The starting design is a nanobody that rests its CDR1 and CDR3 loops against a helical face of glutaredoxin from Eubacteriales. All structures and effects described here come from computation, and none was measured in the laboratory.

Target sequence: MKSFKMFYMKGCPYCRTALRVLDELKETQEKYSSVEIELIEENEQPEIAGQYDYYHVPTVYVDERKVFETQPGDSEKVIRENLIRAFDLALD

Starting nanobody: QVQLQESGGGLVQAGGSLRLSCAASEHIIGLDLLGWFRQAPGKEREFVAAIIVSDGSTYYADSVKGRFTISRDNAKRTQYLQMSSLKPEDTAVYYCAADYDDLSRSDGDAYEYWGQGTQVTVSS

The two are predicted to dock like this:
Amino acid sequence: MKSFKMFYMKGCPYCRTALRVLDELKETQEKYSSVEIELIEENEQPEIAGQYDYYHVPTVYVDERKVFETQPGDSEKVIRENLIRAFDLALD
Amino acid sequence: QVQLQESGGGLVQAGGSLRLSCAASEHIIGLDLLGWFRQAPGKEREFVAAIIVSDGSTYYADSVKGRFTISRDNAKRTQYLQMSSLKPEDTAVYYCAADYDDLSRSDGDAYEYWGQGTQVTVSS
Repeated sequence: MKSFKMFYMKGCPYCRTALRVLDELKETQEKYSSVEIELIEENEQPEIAGQYDYYHVPTVYVDERKVFETQPGDSEKVIRENLIRAFDLALD
Repeated sequence: QVQLQESGGGLVQAGGSLRLSCAASEHIIGLDLLGWFRQAPGKEREFVAAIIVSDGSTYYADSVKGRFTISRDNAKRTQYLQMSSLKPEDTAVYYCAADYDDLSRSDGDAYEYWGQGTQVTVSS
């Protein structure tokens, strides 16, 4: 099982969307239910977050490779599609 | 969809005690704020208590301080509201709620997940 790491920040609207979508995907897609998600709040764990090269949150790494970094203006659909891709990569 | 379910409500005499429970049907990813709200007939829903999962901090409305205690069993994904020294003014439907951050813990509109409510009636 590949690692699935998501960097986020409390109070970030994109992050709230991503967290809700992660729960929905694990609830509705049995194949994703076993994927363990490591959440890192960048202000609570700055030493960990500082080891990764990203600028926007949420950002997802699978097996330490960046697979999705949210951009300003990304819709819930874009976030969902990228989270699905990240799950699929983690299960590959 | 994740569901929260309250239990433990009922009829109790003034001065009595009740313990409310709130269980989540599934793990909520990134959950950090757990709260209880209540609503009496004809009134706005009001904050009762909250607990922060990450550090265990608790917060209470002034009207319940010293009488109510919020707690959590992480292994069971269950939060509790222990109510003591109950007054008729505590009569309400009690709702549990959960959210991703504690930035607006006393604002019910900020919470993402809600239970269906459980009735607590305190007779004089």

Residues are numbered sequentially along each chain, not by an antibody convention. In CDR3, the binder's D99, D101 and E112 form salt bridges with the target's R16, and E112 also pairs with R20. The binder's Y100 lies across target L19 and R20 and, like Y113, hydrogen-bonds to target D23. In CDR1, I29 nestles against target L22, D23, K26 and L39, while D32 pairs with target K10. The binder's N-terminal backbone hydrogen-bonds to target E27.

Each candidate carries substitutions in the binder and is compared with the template, the best design so far.

## Candidate 1: I29→W and A110→Q

With I29→W and A110→Q, predicted binding is reduced. In the template, I29 fills a partly nonpolar patch around target L22 and L39, whereas A110 only grazes target R16. The candidate has no reliable pose, so its new contacts are unknown. Tryptophan may be too bulky for the patch, but the glutamine could also contribute.

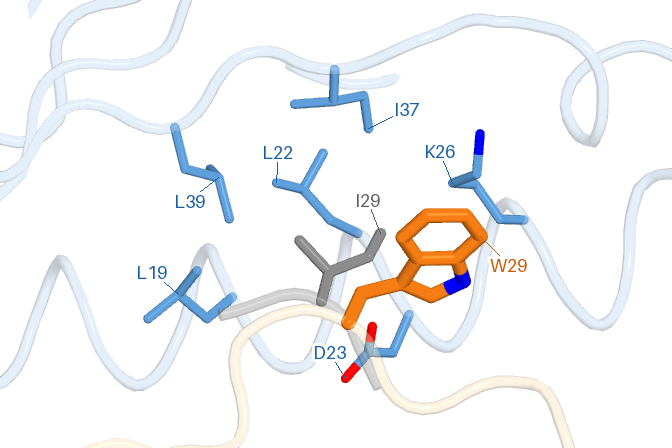
I29→W near target L22, D23, K26 and L39, with the old side chain gray, the new one orange and target residues blue. In every panel, a dashed line is a polar contact in that particular model; the text goes by what most predictions agree on, which may be fewer bonds.

## Candidate 2: G30→N and Y100→K

Combining G30→N with Y100→K reduces predicted binding, and the complex cannot be modelled with confidence. G30 only brushes target L19 and L39, but Y100 covers L19 and R20. Lysine removes that ring and brings positive charge toward the target's arginines, a plausible cost that cannot be separated from the asparagine's effect.

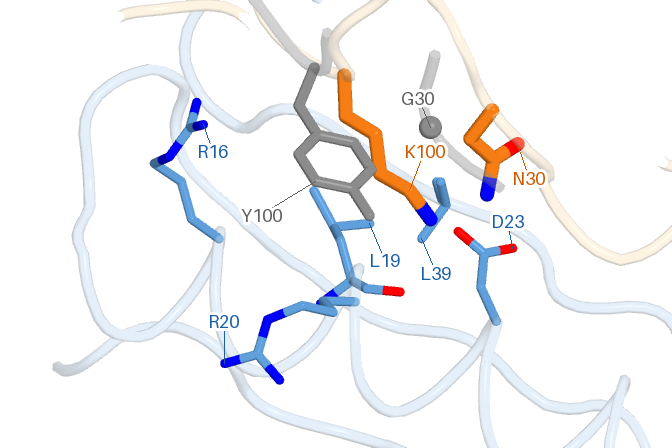
Y100→K and G30→N, overlaid on the earlier pose, with target R16, L19, R20, D23 and L39.

## Candidate 3: Y100→P

Y100→P alone reduces predicted binding. No dependable pose replaces the one in which tyrosine meets target L19, R20 and D23. Proline offers much less surface and constrains the backbone, so lost packing, a distorted CDR3 or both may be responsible.

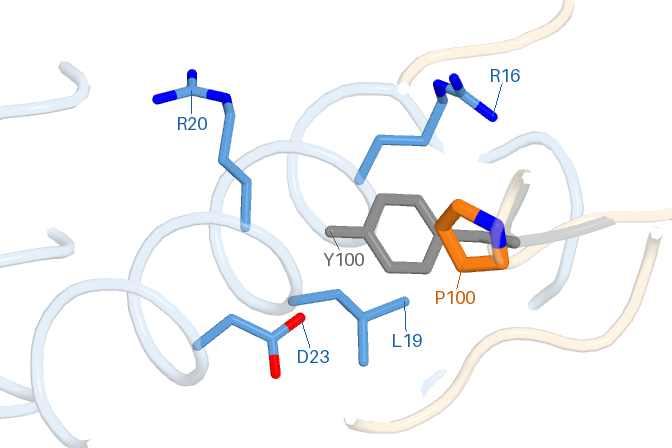
Y100→P, overlaid on the earlier pose, with target R16, L19, R20 and D23.

## Candidate 4: I29→R and Y113→Q

For I29→R with Y113→Q, predicted binding is reduced. Both original residues hydrogen-bond to target D23, I29 through its backbone, and the candidate's placement is uncertain. Arginine seems poorly suited to a site bordered by the target's leucines and positive K26, although this pair does not test it alone.

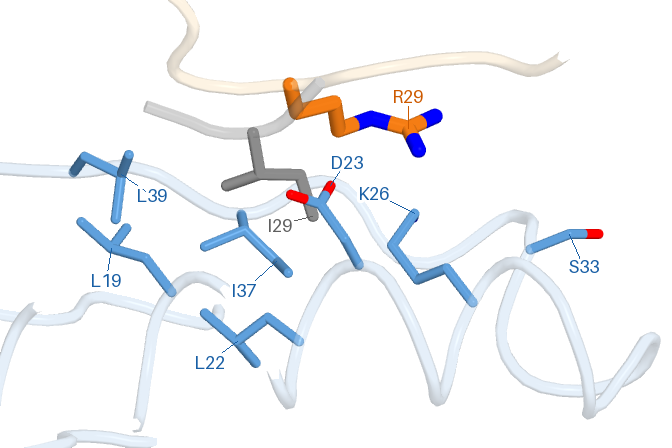
I29→R, overlaid on the earlier pose, with target residues including L22, D23, K26 and L39.

## Candidate 5: D101→Y and A110→E

D101→Y together with A110→E gives reduced predicted binding and no trustworthy pose. Tyrosine gives up the aspartate's salt bridge to target R16, while glutamate adds charge at a position that scarcely reaches that arginine. Without new contacts to inspect, the loss cannot be assigned to either substitution.

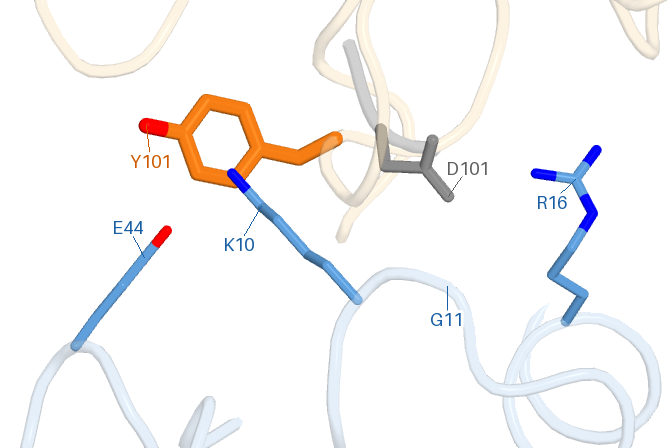
D101→Y, overlaid on the earlier pose, with target K10, G11, R16 and E44.

## Candidate 6: E26→Y and E112→D

When E26→Y accompanies E112→D, predicted binding is reduced and the docking becomes uncertain. The binder's E26 sits against target E27, so removing its charge might be expected to help. E112, however, bridges target R16 and R20, and the shorter aspartate may not reach both. The tyrosine's own effect is unresolved.

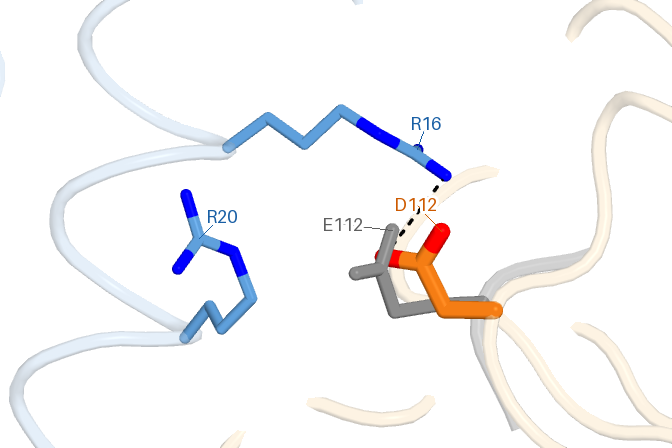
E112→D beside target R16 and R20.

## Candidate 7: Y100→H and L103→R

The pair Y100→H and L103→R reduces predicted binding, leaving no well-defined complex. Histidine keeps a ring, but a smaller and more polar one that may cover target L19 less well. L103 lightly touches target K10 and G11, where an arginine could meet repulsion. Either change might account for the result.

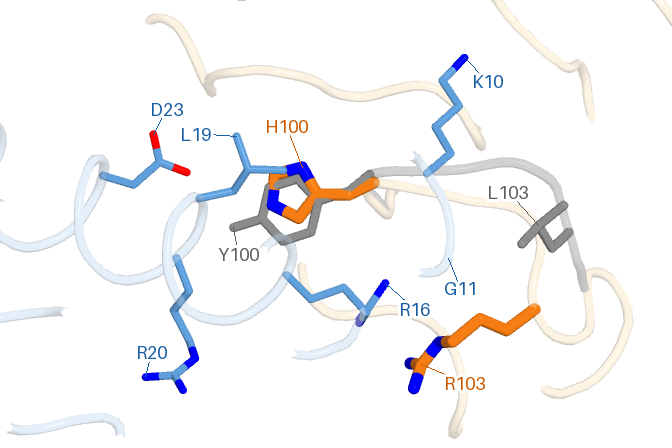
Y100→H and L103→R with target K10, G11, R16, L19, R20 and D23.

## Candidate 8: I28→Y and I29→F

With I28→Y and I29→F in CDR1, predicted binding is reduced. I28 hardly meets target D23, whereas I29 is well seated against L22 and L39, and the candidate yields no credible pose. Phenylalanine preserves the nonpolar character of position 29, which suggests that shape matters too, unless the neighboring tyrosine is the cause.

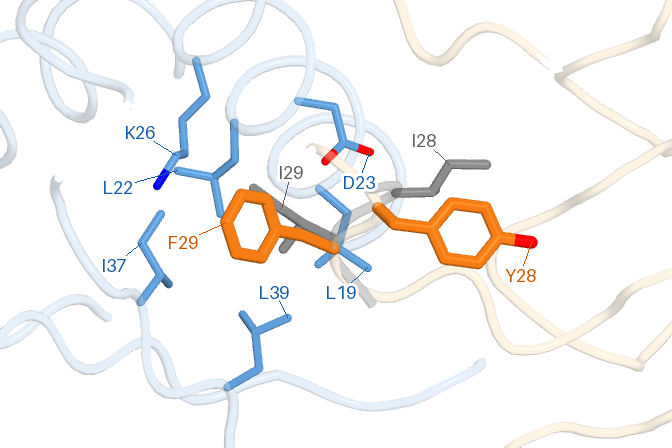
I29→F and I28→Y with target residues including L22, D23, K26 and L39.

## Candidate 9: Y113→F

Y113→F leaves predicted binding essentially unchanged. Removing the hydroxyl ends the hydrogen bond to target D23, and phenylalanine makes no lasting contact with the target. The binder's D32 also stops packing against target K10. That hydrogen bond therefore appears dispensable here, but nothing is gained, and the starting design remains the template.

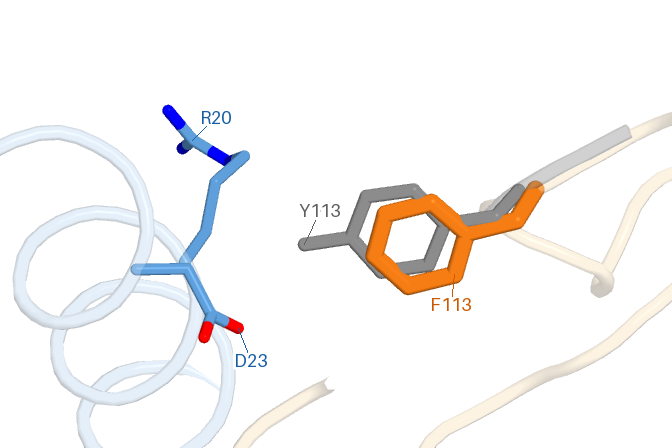
Y113→F beside target R20 and D23.

## Candidate 10: Y100→F

Y100→F improves predicted binding. The hydrogen bond to target D23 disappears, but the ring keeps L19 and R20 and now also lies against R16. The binder's E112 gains packing against R20 as well.

Arginine has a nonpolar stem and a flat charged tip, and both can rest against an aromatic ring. The inference is that this site rewards a broad hydrophobic ring more than a polar group, consistent with the lysine, proline and histidine candidates. This candidate becomes the template.

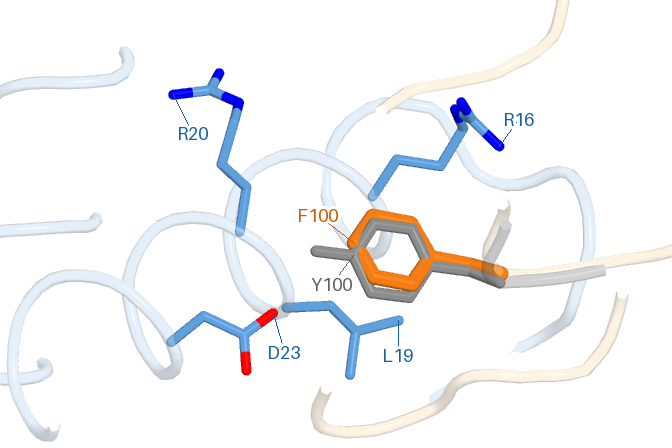
Y100→F with target R16, L19, R20 and D23.

## Candidate 11: E26→R and F100→E

For E26→R with F100→E, predicted binding is greatly reduced. Both look reasonable by charge, since binder position 26 neighbors target E27 and position 100 neighbors R16 and R20. Yet no reliable pose emerges. Glutamate probably cannot replace the ring's packing on L19 and the arginines, though the substitution at 26 may share responsibility.

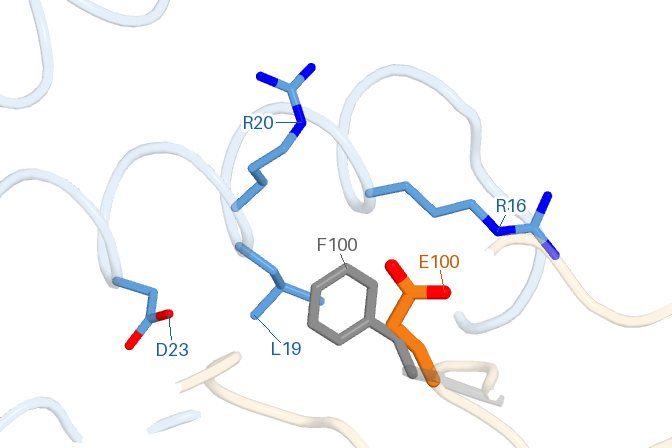
F100→E with target R16, L19, R20 and D23.

## Candidate 12: G30→Y

After G30→Y, predicted binding is about the same. Tyrosine packs against target L39, which glycine only skims, and the binder's H27 gains contact with target D23, K26 and E27. The binder's E26 also escapes the like charge of E27. However, V2 loses its backbone hydrogen bond to that residue, and I29 its packing on D23. Gains and losses apparently cancel, and the template keeps G30.

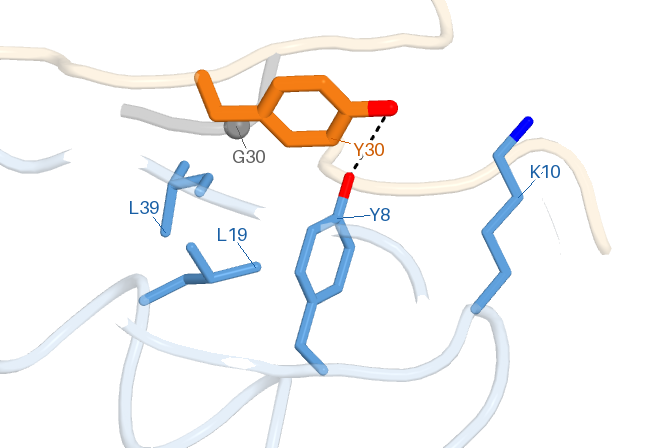
G30→Y with target Y8, K10, L19 and L39.

## Candidate 13: F100→G

F100→G sharply reduces predicted binding, and the nanobody can no longer be placed with confidence. Glycine has no side chain to cover target R16, L19 and R20, and it may also loosen the loop. As a single substitution, it gives direct evidence that the predicted interface depends on position 100.

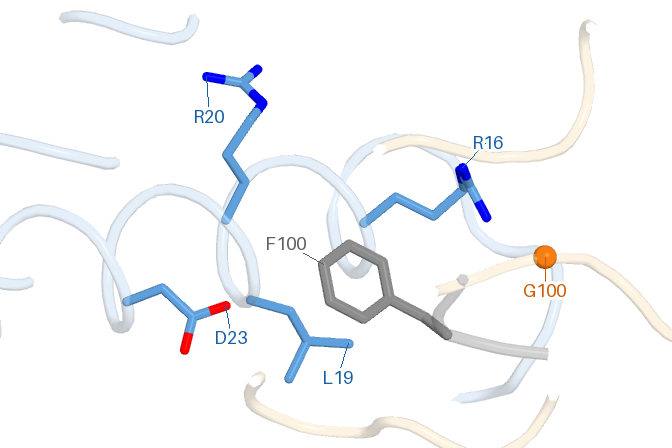
F100→G, overlaid on the earlier pose, with target R16, L19, R20 and D23.

## Candidate 14: E26→D and D101→W

With E26→D and D101→W, predicted binding is improved. D101 touches target K10, hydrogen-bonds to the G11 backbone and forms a salt bridge with R16. Tryptophan trades those polar bonds for broad packing against Y8, K10, G11, C15, R16 and L19. Meanwhile, the shorter binder D26 makes no steady target contact, relieving the like-charge encounter with E27.

CDR1 also resettles. The binder's H27 hydrogen-bonds to target D23 and packs against E27, while I29 gains target I37 but loses L22 and its backbone bond to D23. V2 loses its bond to E27.

The indole's coverage is a plausible source of the gain, but neither substitution is isolated. Candidate 5, with tyrosine at 101, cautions against assuming that any aromatic will serve. Both substitutions enter the template.

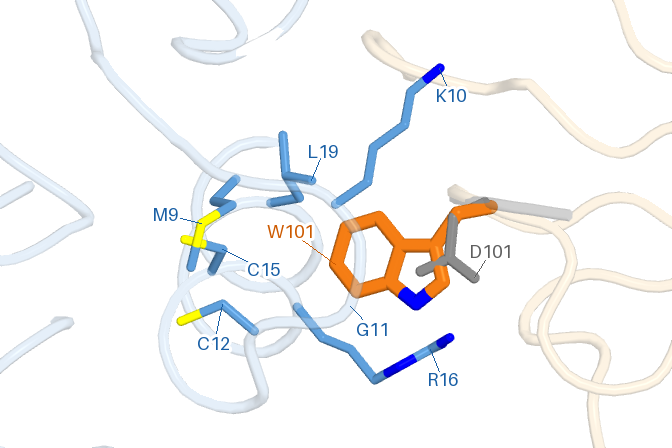
D101→W with target residues including K10, G11, C15, R16 and L19.

## Candidate 15: H27→K and I29→K

Introducing H27→K and I29→K greatly reduces predicted binding and leaves the pose unresolved. In the template, H27 bonds to target D23 and rests against K26 and E27, while I29 covers I37 and L39. Lysines could disturb both arrangements by putting positive charge near target K26 and on a hydrophobic patch. Their separate effects are unknown.

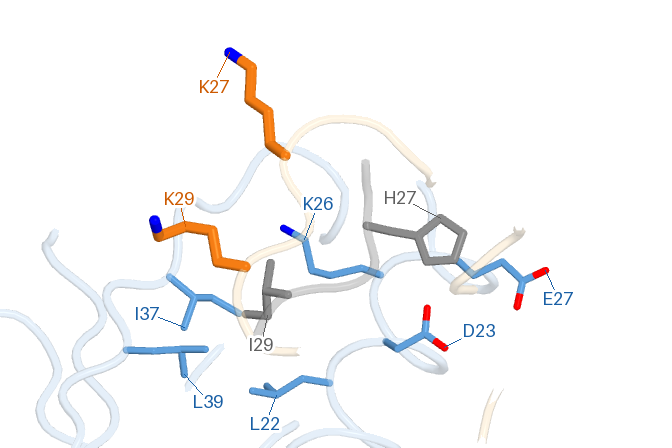
I29→K and H27→K, overlaid on the earlier pose, with target residues including D23, K26, E27, I37 and L39.

## Candidate 16: S54→L and L103→E

S54→L with L103→E improves predicted binding. In CDR2, serine only grazes target K10 and E44, whereas leucine packs against E44, presumably along its nonpolar stem. Position 103 stays peripheral, with leucine brushing target R16 and glutamate brushing G11 and R16. Negative charge may suit this basic neighborhood, but no salt bridge appears, and neither substitution can take sole credit. Both are retained.

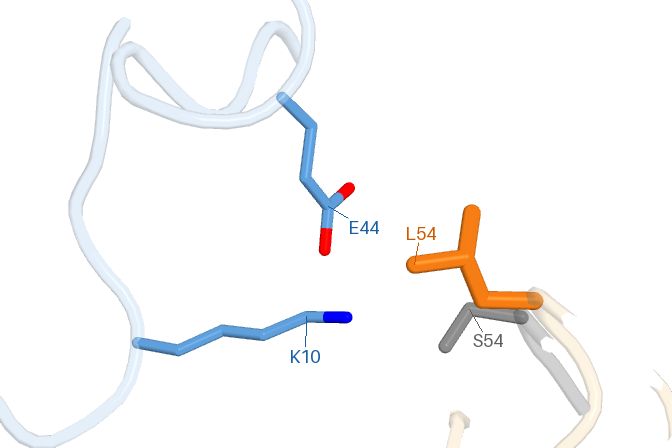
S54→L beside target K10 and E44.

## The resulting design

Candidate 16 is the best design overall, carrying E26→D, S54→L, Y100→F, D101→W and L103→E. Its interface is modelled with confidence, and its predicted binding is greatly improved over the start.

Final nanobody: QVQLQESGGGLVQAGGSLRLSCAASDHIIGLDLLGWFRQAPGKEREFVAAIIVLDGSTYYADSVKGRFTISRDNAKRTQYLQMSSLKPEDTAVYYCAADFWDESRSDGDAYEYWGQGTQVTVSS

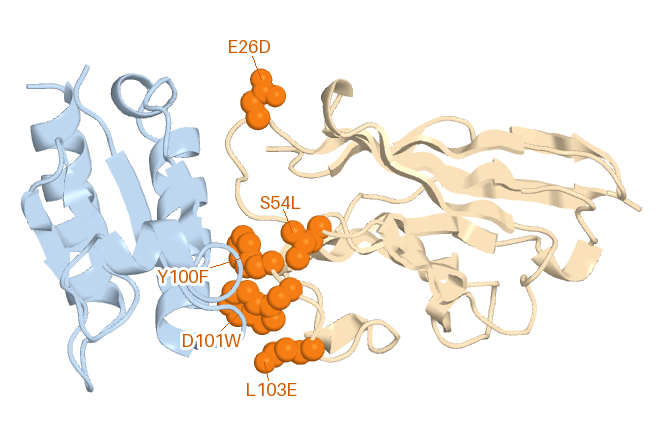
The final complex, with the target pale blue, the binder pale orange and side chains that differ from the start as orange spheres.

## What the predictions favor

The predictions favor an aromatic core in CDR3, with binder F100 on target R16 and L19, and W101 on K10, G11, C15 and R16. Acidic partners surround it: D99 for R16, E112 for R16 and R20, and D32 for K10. In CDR1, the branched, nonpolar I29 covers target I37 and L39, while H27 bonds to D23. At the edges, the favored design has L54 against target E44, a short aspartate at 26 and glutamate at 103. Y113's hydroxyl appears optional, and tyrosine at 30 is tolerated without benefit.

The clearest things to avoid are glycine and proline at binder position 100. Charged or more polar residues there, aromatic or basic residues at 29, and a shortened side chain at 112 also look unfavorable, although those were tested only in pairs. On this charged surface, the predictions favor close nonpolar packing bordered by salt bridges over charge matching alone.